Substitutions in a minibinder against a PEP-CTERM protein

The target is a PEP-CTERM protein-sorting domain-containing protein from Sphingomonadaceae.

Target sequence: MIVSVEAAGVTAPTLSGYDFSVANLDGAPNGLATMSFAGSPITGTTSSGFINIANANVYGGVGGTGQYGSVNGNPATIQLSQNVNYFGLWGSALDGNNTVALYNDSTLLGTYALQSVLQSSSGFGSSYYGNPFGGGNGGELYAFFNFQSDSAFNRVQLIQNGGGGFEFDNLTVGTAVVSTAPEPATWAMMLLGFGAIGWTLRHRRPASAARRGAAHSPGLEGPSPSGEPLSTVRQAQPCQISS

Starting minibinder sequence: DLTERAIREMLKDAADKVTVNIGAFPPMDGKRAFMVASLDANGNMKGFIYDTDDKDKTDEEIMEELAKKVAAVAKELGKDVEVTLNKKAPFPNN

Structure prediction before any mutation:
Amino acid sequence: MIVSVEAAGVTAPTLSGYDFSVANLDGAPNGLATMSFAGSPITGTTSSGFINIANANVYGGVGGTGQYGSVNGNPATIQLSQNVNYFGLWGSALDGNNTVALYNDSTLLGTYALQSVLQSSSGFGSSYYGNPFGGGNGGELYAFFNFQSDSAFNRVQLIQNGGGGFEFDNLTVGTAVVSTAPEPATWAMMLLGFGAIGWTLRHRRPASAARRGAAHSPGLEGPSPSGEPLSTVRQAQPCQISS
Amino acid sequence: DLTERAIREMLKDAADKVTVNIGAFPPMDGKRAFMVASLDANGNMKGFIYDTDDKDKTDEEIMEELAKKVAAVAKELGKDVEVTLNKKAPFPNN
């Protein structure tokens, strides 16, 4: 499983290589027994639990309009009509109890606490706090999450393990647009063709080992002991990455 | 390969010089997890979590495999990449 988070304010996947289809919840009936994904024959059925539909407010609704889904108290399970390789959602007003689980039939592929995933992401910062569509709820997080798997999956469980709600929108499924990796023989033939061209271009690559010996990172400062004239200007050395 | 695709997405819009950090992530629901994160010369950061059910390989073996894939994809994209494996601490700030 590959898990990633989009930049703050982004409400859709920016990944390539999938046919993405979104279940927009605008006009959806409360309980959301069946959902369709735009431009796709894929459907989802709420096989257990209950997905409440609410009008856009400070807690949810992409664009500050339309409607969003929420789960409280009990897990909601969405059974997809076919296998997919991608699932994504905009999680809004996130708390520590908002969890996604992905299955291939009865086989659990993984369970993901969205707030923990976001707070652990390399791009995490203050921009994820508060509703991006008019502000408010500055104590909670808002982000779009991507889940990718080579092992196909067909069941999504939306889990709220505490008080409050799990609010979400833009439930997104994806099937790989690029065909599965070619068979080994096909790979061998492609590598022979590309290898001939790429070899001439790539053999000009500088020796990465020499680079490894020179400096690990631009943040590695002063060649000499930093004690001398540096002592008064040391405040230009934040161990933080101000490079 | 899904991992190579994820690395390609991470690097495709990066500046020509990129540092990639790979480290063990705390187990996610009992699964082994690894963070792969890039920082380019312009200060742009991207990353992903890789989880696996592999029970036989060491953390170091998995991180080295990820590093090989990073180096291969960086070569394809013409990026000048330096890969750092965080074998002891999960993450710096972190």

All structures here are computed, so every effect on binding is a prediction, not a measurement.

1. Problem: With the starting design as the baseline, what does p.Asp51Ile do in the binder's third strand? Solution: Computed binding goes up, and this candidate becomes the baseline. Ile51 keeps the backbone pairing with target Met1, loses aspartate's other hydrogen bonds to Met1 and Tyr112, and rests against Tyr112 instead. As the binder shifts, its Asp29 gains a hydrogen bond to the target Thr111 backbone, its Met45 meets target Gly123, and its Lys46 loses a hydrogen bond to target Ser122. An uncharged, strand-favoring side chain probably suits this site.

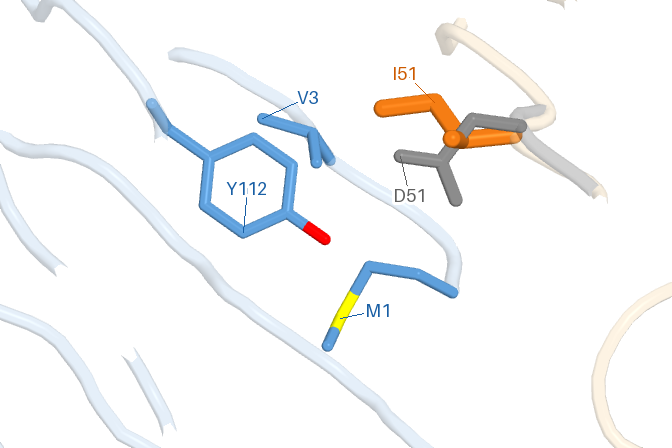
Binder p.Asp51Ile, with the old side chain gray, the new one orange, and target Met1, Val3 and Tyr112 blue. Throughout, dashed lines are the polar contacts of just the one model drawn; the description keeps to bonds found in a majority of the models.

2. Problem: How does reversing a binder loop charge with p.Asp29Lys affect binding? Solution: The candidate is far less likely to bind, by the model, and is set aside. Asp29 lies against target Thr111 and hydrogen-bonds to its backbone, whereas the lysine variant cannot be placed reliably. Lysine's side chain cannot accept hydrogen bonds, which may explain the loss.

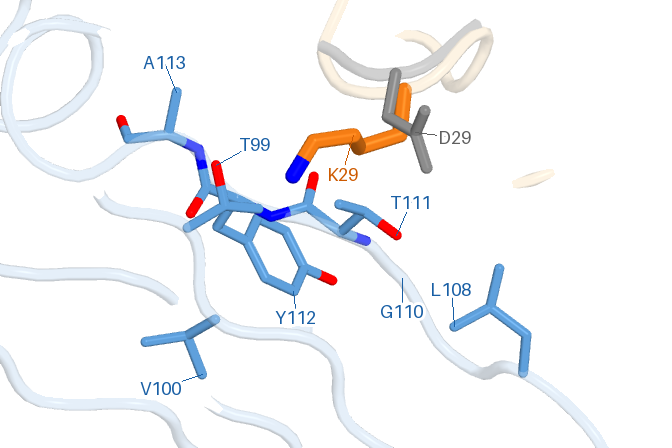
Binder p.Asp29Lys, with target residues including Leu108, Thr111 and Tyr112.

3. Problem: What follows from p.Ile49Ala in the binder's third strand? Solution: Computed binding goes down sharply, so Ile49 stays. Its backbone pairs with target Val3, and with alanine no dependable complex emerges. Alanine has the same backbone groups, so the likely cause is its small size or weaker preference for strands.

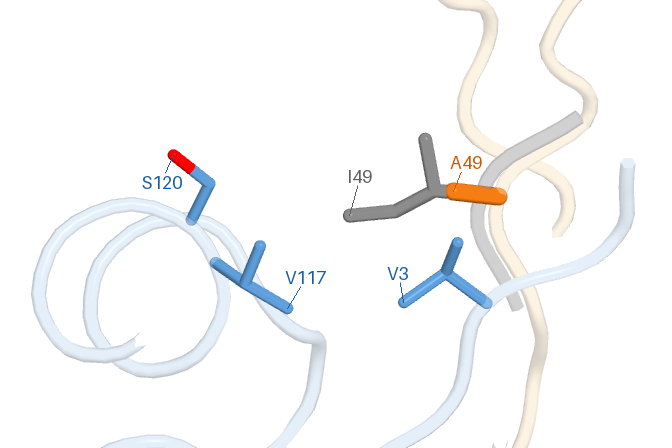
Binder p.Ile49Ala, with target Val3, Val117 and Ser120.

4. Problem: How does p.Gly47Pro fare in the same strand? Solution: The candidate is expected to be a weaker binder and is dropped. Gly47 only grazes target Ser4 and Ser122. Proline presses against Ser122, but the binder moves and its Met45 loses contact with target Gly123. Proline's rigid ring and missing amide hydrogen may disturb the strand.

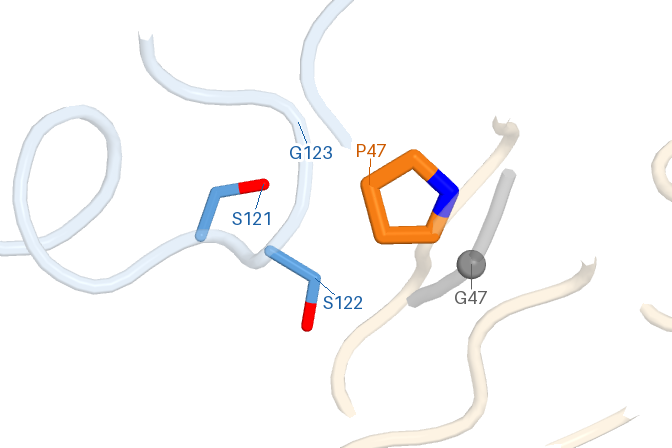
Binder p.Gly47Pro, with target Ser121, Ser122 and Gly123.

5. Problem: What is the effect of p.Phe48Ser, one position along? Solution: It is predicted to be very harmful, and the baseline stands. Binder Phe48 sits against target Ile2, while the serine variant has no convincing bound arrangement. A small polar group presumably cannot replace the ring's hydrophobic contact.

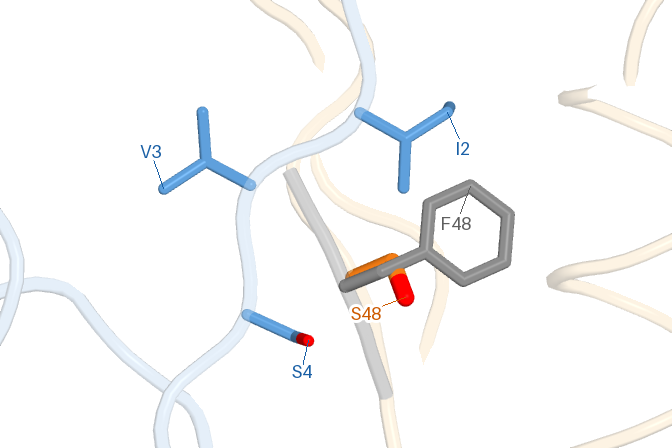
Binder p.Phe48Ser, with target Ile2, Val3 and Ser4.

6. Problem: What does p.Leu2Glu do in the binder's first helix? Solution: By the model, binding becomes much less likely, so Leu2 remains. Leucine nestles against target Ile2, Gln148, Ser149 and Asp150; with glutamate, the binder's placement is uncertain. The substitution probably sacrifices hydrophobic contact while bringing a negative charge near Asp150.

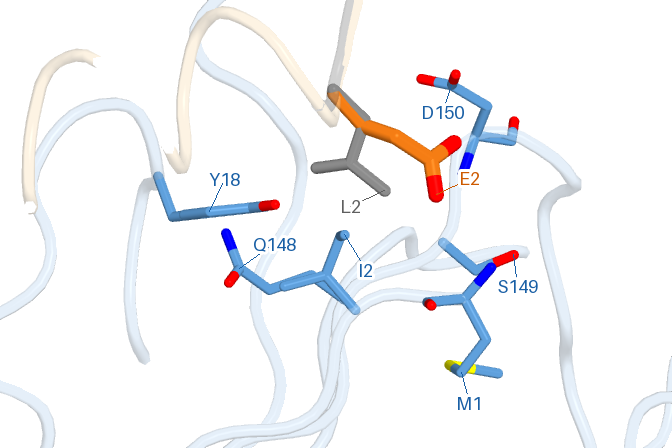
Binder p.Leu2Glu, with target residues including Ile2, Gln148, Ser149 and Asp150.

7. Problem: How does shortening an acidic side chain in that helix, p.Glu9Asp, turn out? Solution: This candidate is expected to be a stronger binder and becomes the baseline. In a shifted pose, Asp9 still touches target Leu15 and hydrogen-bonds to the side chain and backbone of target Ser16, though glutamate's packing against Ser16 is gone. The contacts do not explain the gain; perhaps a shorter side chain costs less to hold still.

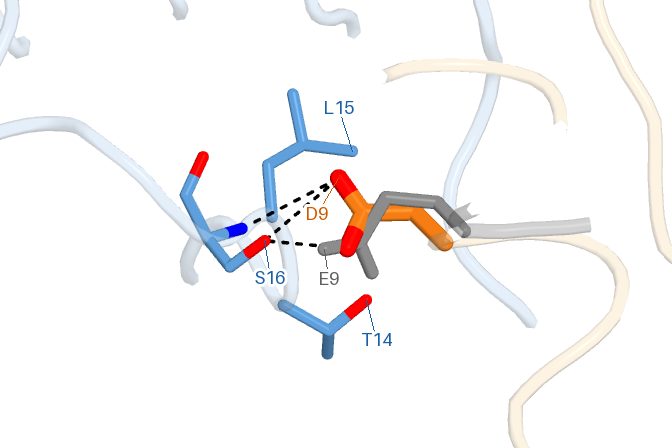
Binder p.Glu9Asp, with target Thr14, Leu15 and Ser16.

8. Problem: With binder Asp9 in place, what does the loop substitution p.Asp29Lys do? Solution: Computed binding again goes down steeply, and Asp29 is retained. Its packing and hydrogen bond at target Thr111 give way to a complex that cannot be modelled with confidence. The repeat suggests a local requirement that the helix change does not relieve.

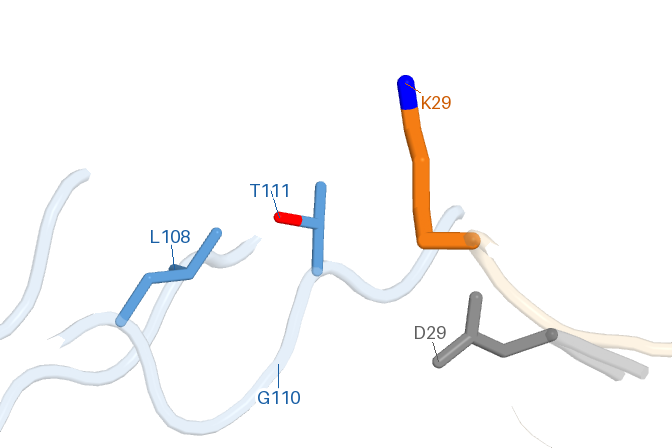
Binder p.Asp29Lys, with target Leu108, Gly110 and Thr111.

9. Problem: What happens with p.Ile51Val in the binder's third strand? Solution: It is predicted to be harmless but no real improvement, so the baseline keeps Ile51. The pose shifts, and valine preserves the backbone pairing with target Met1 without isoleucine's packing against Met1 and Tyr112. Isoleucine's advantage over aspartate may therefore owe more to strand preference or charge removal than to that packing.

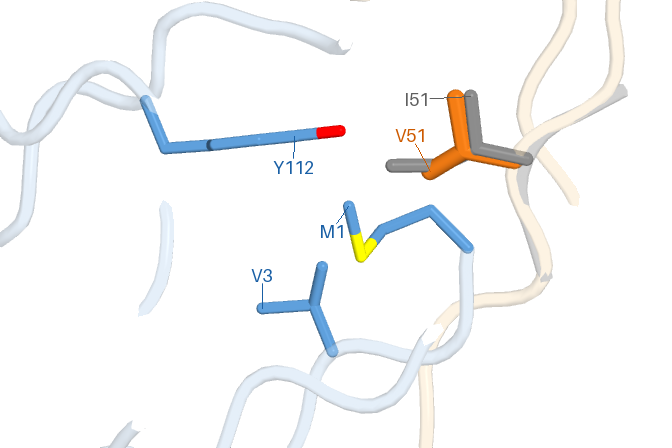
Binder p.Ile51Val, with target Met1, Val3 and Tyr112.

10. Problem: How does p.Asp9Arg in the binder's first helix compare with the baseline? Solution: The candidate is expected to be a far weaker binder and is discarded. Asp9 contacts target Leu15 and hydrogen-bonds to Ser16, but arginine yields no trustworthy pose. A long, positive side chain seems ill suited to a site that accommodates either acidic residue.

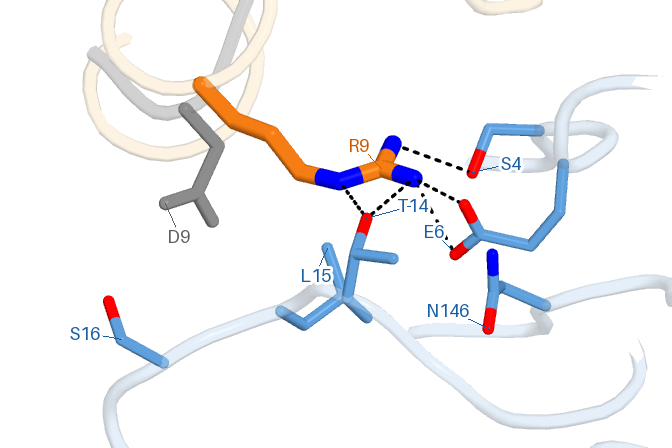
Binder p.Asp9Arg, with target residues including Thr14, Leu15 and Ser16.

11. Problem: What comes of p.Arg5Ile in the same helix? Solution: Computed binding goes down by a large margin, so Arg5 stays. In this baseline arginine only brushes target Ser16, Gly17, Tyr18 and Ala176, and isoleucine brushes target Ser16 and Gln148. Such faint contacts do not account for the drop, though lost charge or isoleucine's lower helix preference might contribute.

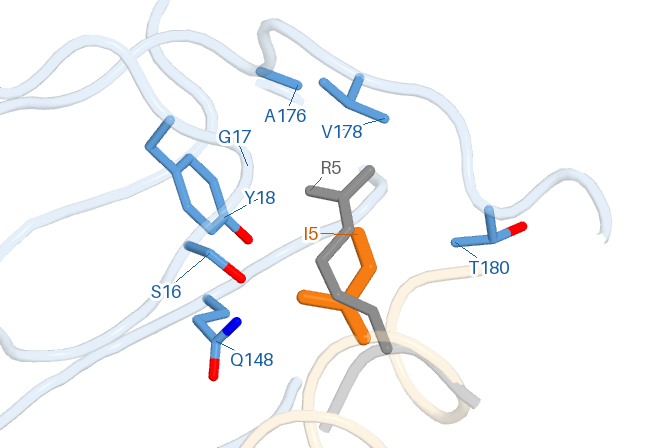
Binder p.Arg5Ile, with target residues including Ser16, Gly17, Tyr18 and Gln148.

12. Problem: What does p.Asn94Gln do at the binder's C-terminus? Solution: Computed binding is essentially unchanged, and the substitution is not carried forward. Asn94 has no consistent contact with the target, and in a shifted pose glutamine just skims target Phe124 and Gly125. This fits a conservative change at the fringe of the interface.

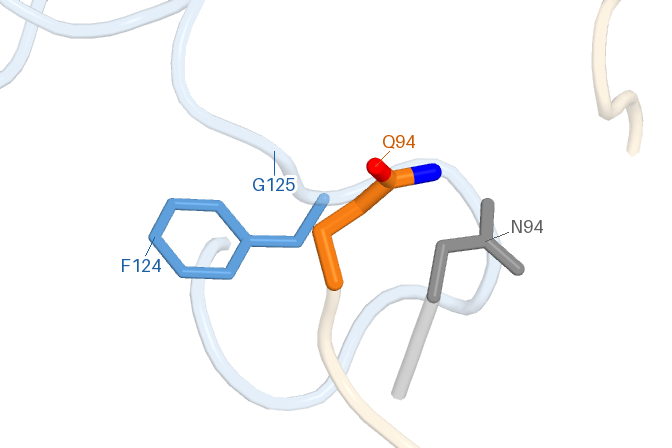
Binder p.Asn94Gln, with target Phe124 and Gly125.

13. Problem: How does an aromatic ring in the binder's third strand, p.Ile49Phe, affect binding? Solution: The candidate is more likely to bind, by the model, and is the new baseline. The backbone pairing with target Val3 persists as the pose adjusts, and the ring adds packing against target Ser120 and Ser121. Its longer reach plausibly supplies the gain.

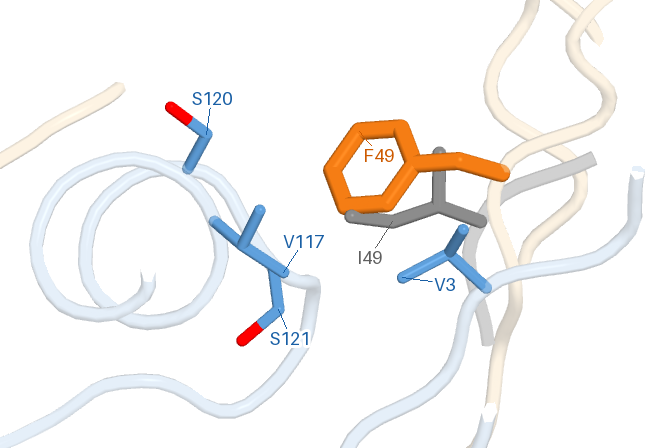
Binder p.Ile49Phe, with target Val3, Val117, Ser120 and Ser121.

14. Problem: What is the result of p.Met45Lys, earlier in that strand? Solution: It is predicted to be helpful and joins the baseline. The binder shifts, but methionine and lysine alike make only glancing contact with target Ser122 and Gly123, leaving the gain unexplained. Lysine may simply be better suited to a position open to water.

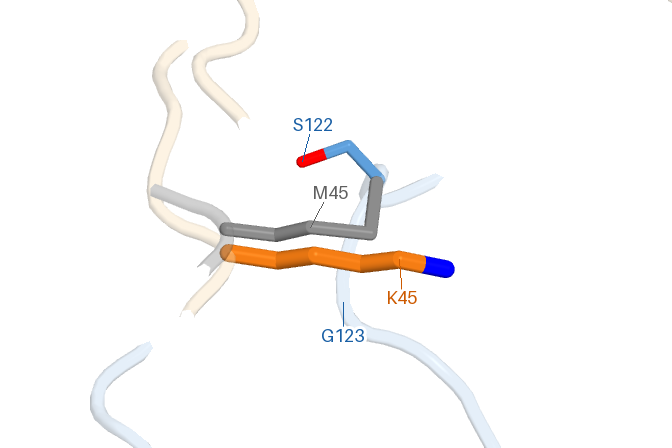
Binder p.Met45Lys, with target Ser122 and Gly123.

15. Problem: How does p.Phe49Asn fare in the same strand? Solution: A much weaker binder is expected, so Phe49 is kept. Asparagine maintains the backbone pairing with target Val3 but loses the packing against Ser120 and Ser121. The pose changes, and binder Asp29 no longer rests against target Thr111. Together with the alanine result, this suggests that position 49 needs hydrophobic bulk.

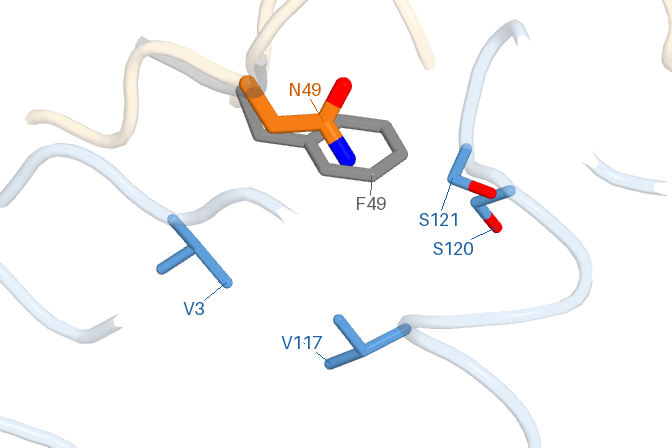
Binder p.Phe49Asn, with target Val3, Val117, Ser120 and Ser121.

16. Problem: What does p.Asp9Glu do in the first helix of the current baseline? Solution: Computed binding goes down, and Asp9 stays. In a shifted pose, glutamate keeps the contact with target Leu15 and the hydrogen bonds to Ser16, but lacks the packing against Ser16 that aspartate now shows. That packing was also lost in candidate 7, which improved, so side-chain length is the more consistent explanation.

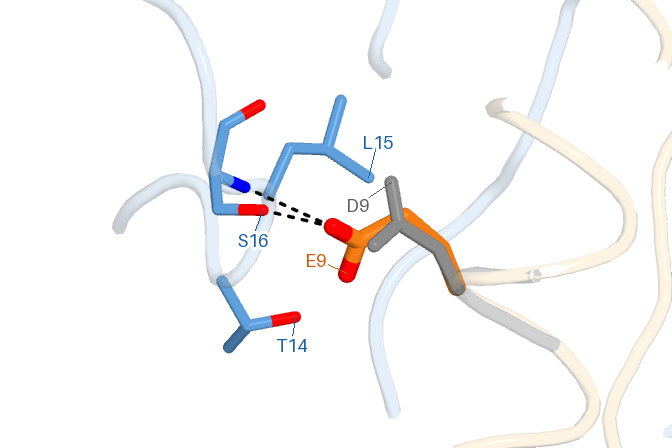
Binder p.Asp9Glu, with target Thr14, Leu15 and Ser16.

The best design overall carries p.Glu9Asp/p.Met45Lys/p.Ile49Phe/p.Asp51Ile. It is expected to be a far stronger binder than the start, and its interface is modelled with confidence.

Final sequence: DLTERAIRDMLKDAADKVTVNIGAFPPMDGKRAFMVASLDANGNKKGFFYITDDKDKTDEEIMEELAKKVAAVAKELGKDVEVTLNKKAPFPNN

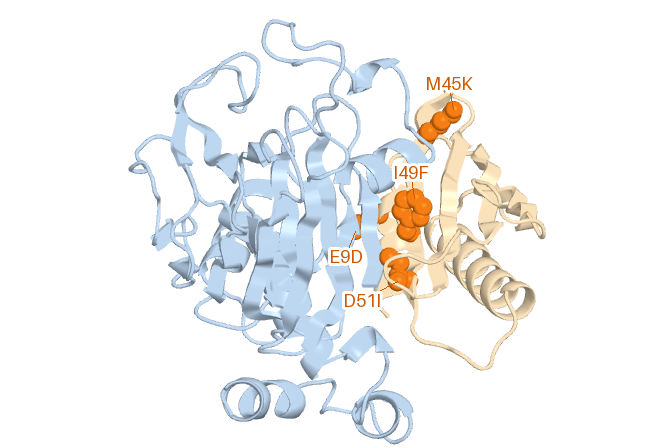
The final complex, with the target pale blue, the binder pale orange, and side chains that differ from the start as orange spheres.

Against this target, the predictions favor a binder strand whose backbone pairs with target Met1 and Val3. Along it, they favor Phe48 against target Ile2, a large hydrophobic residue at position 49 (phenylalanine is the best tried), and isoleucine or valine at 51. Glycine is preferred to proline at 47, and lysine to methionine at 45.

In the binder's helix, they favor hydrophobic Leu2 beside target Ile2, and a short acidic Asp9 hydrogen-bonding to target Ser16. Binder Arg5 is preferred to isoleucine despite its light contacts, and loop residue Asp29 is favored beside target Thr111.

The changes to avoid, by the model, are positive charge at binder positions 9 and 29, glutamate at 2, proline at 47, and small or polar side chains at 48 and 49.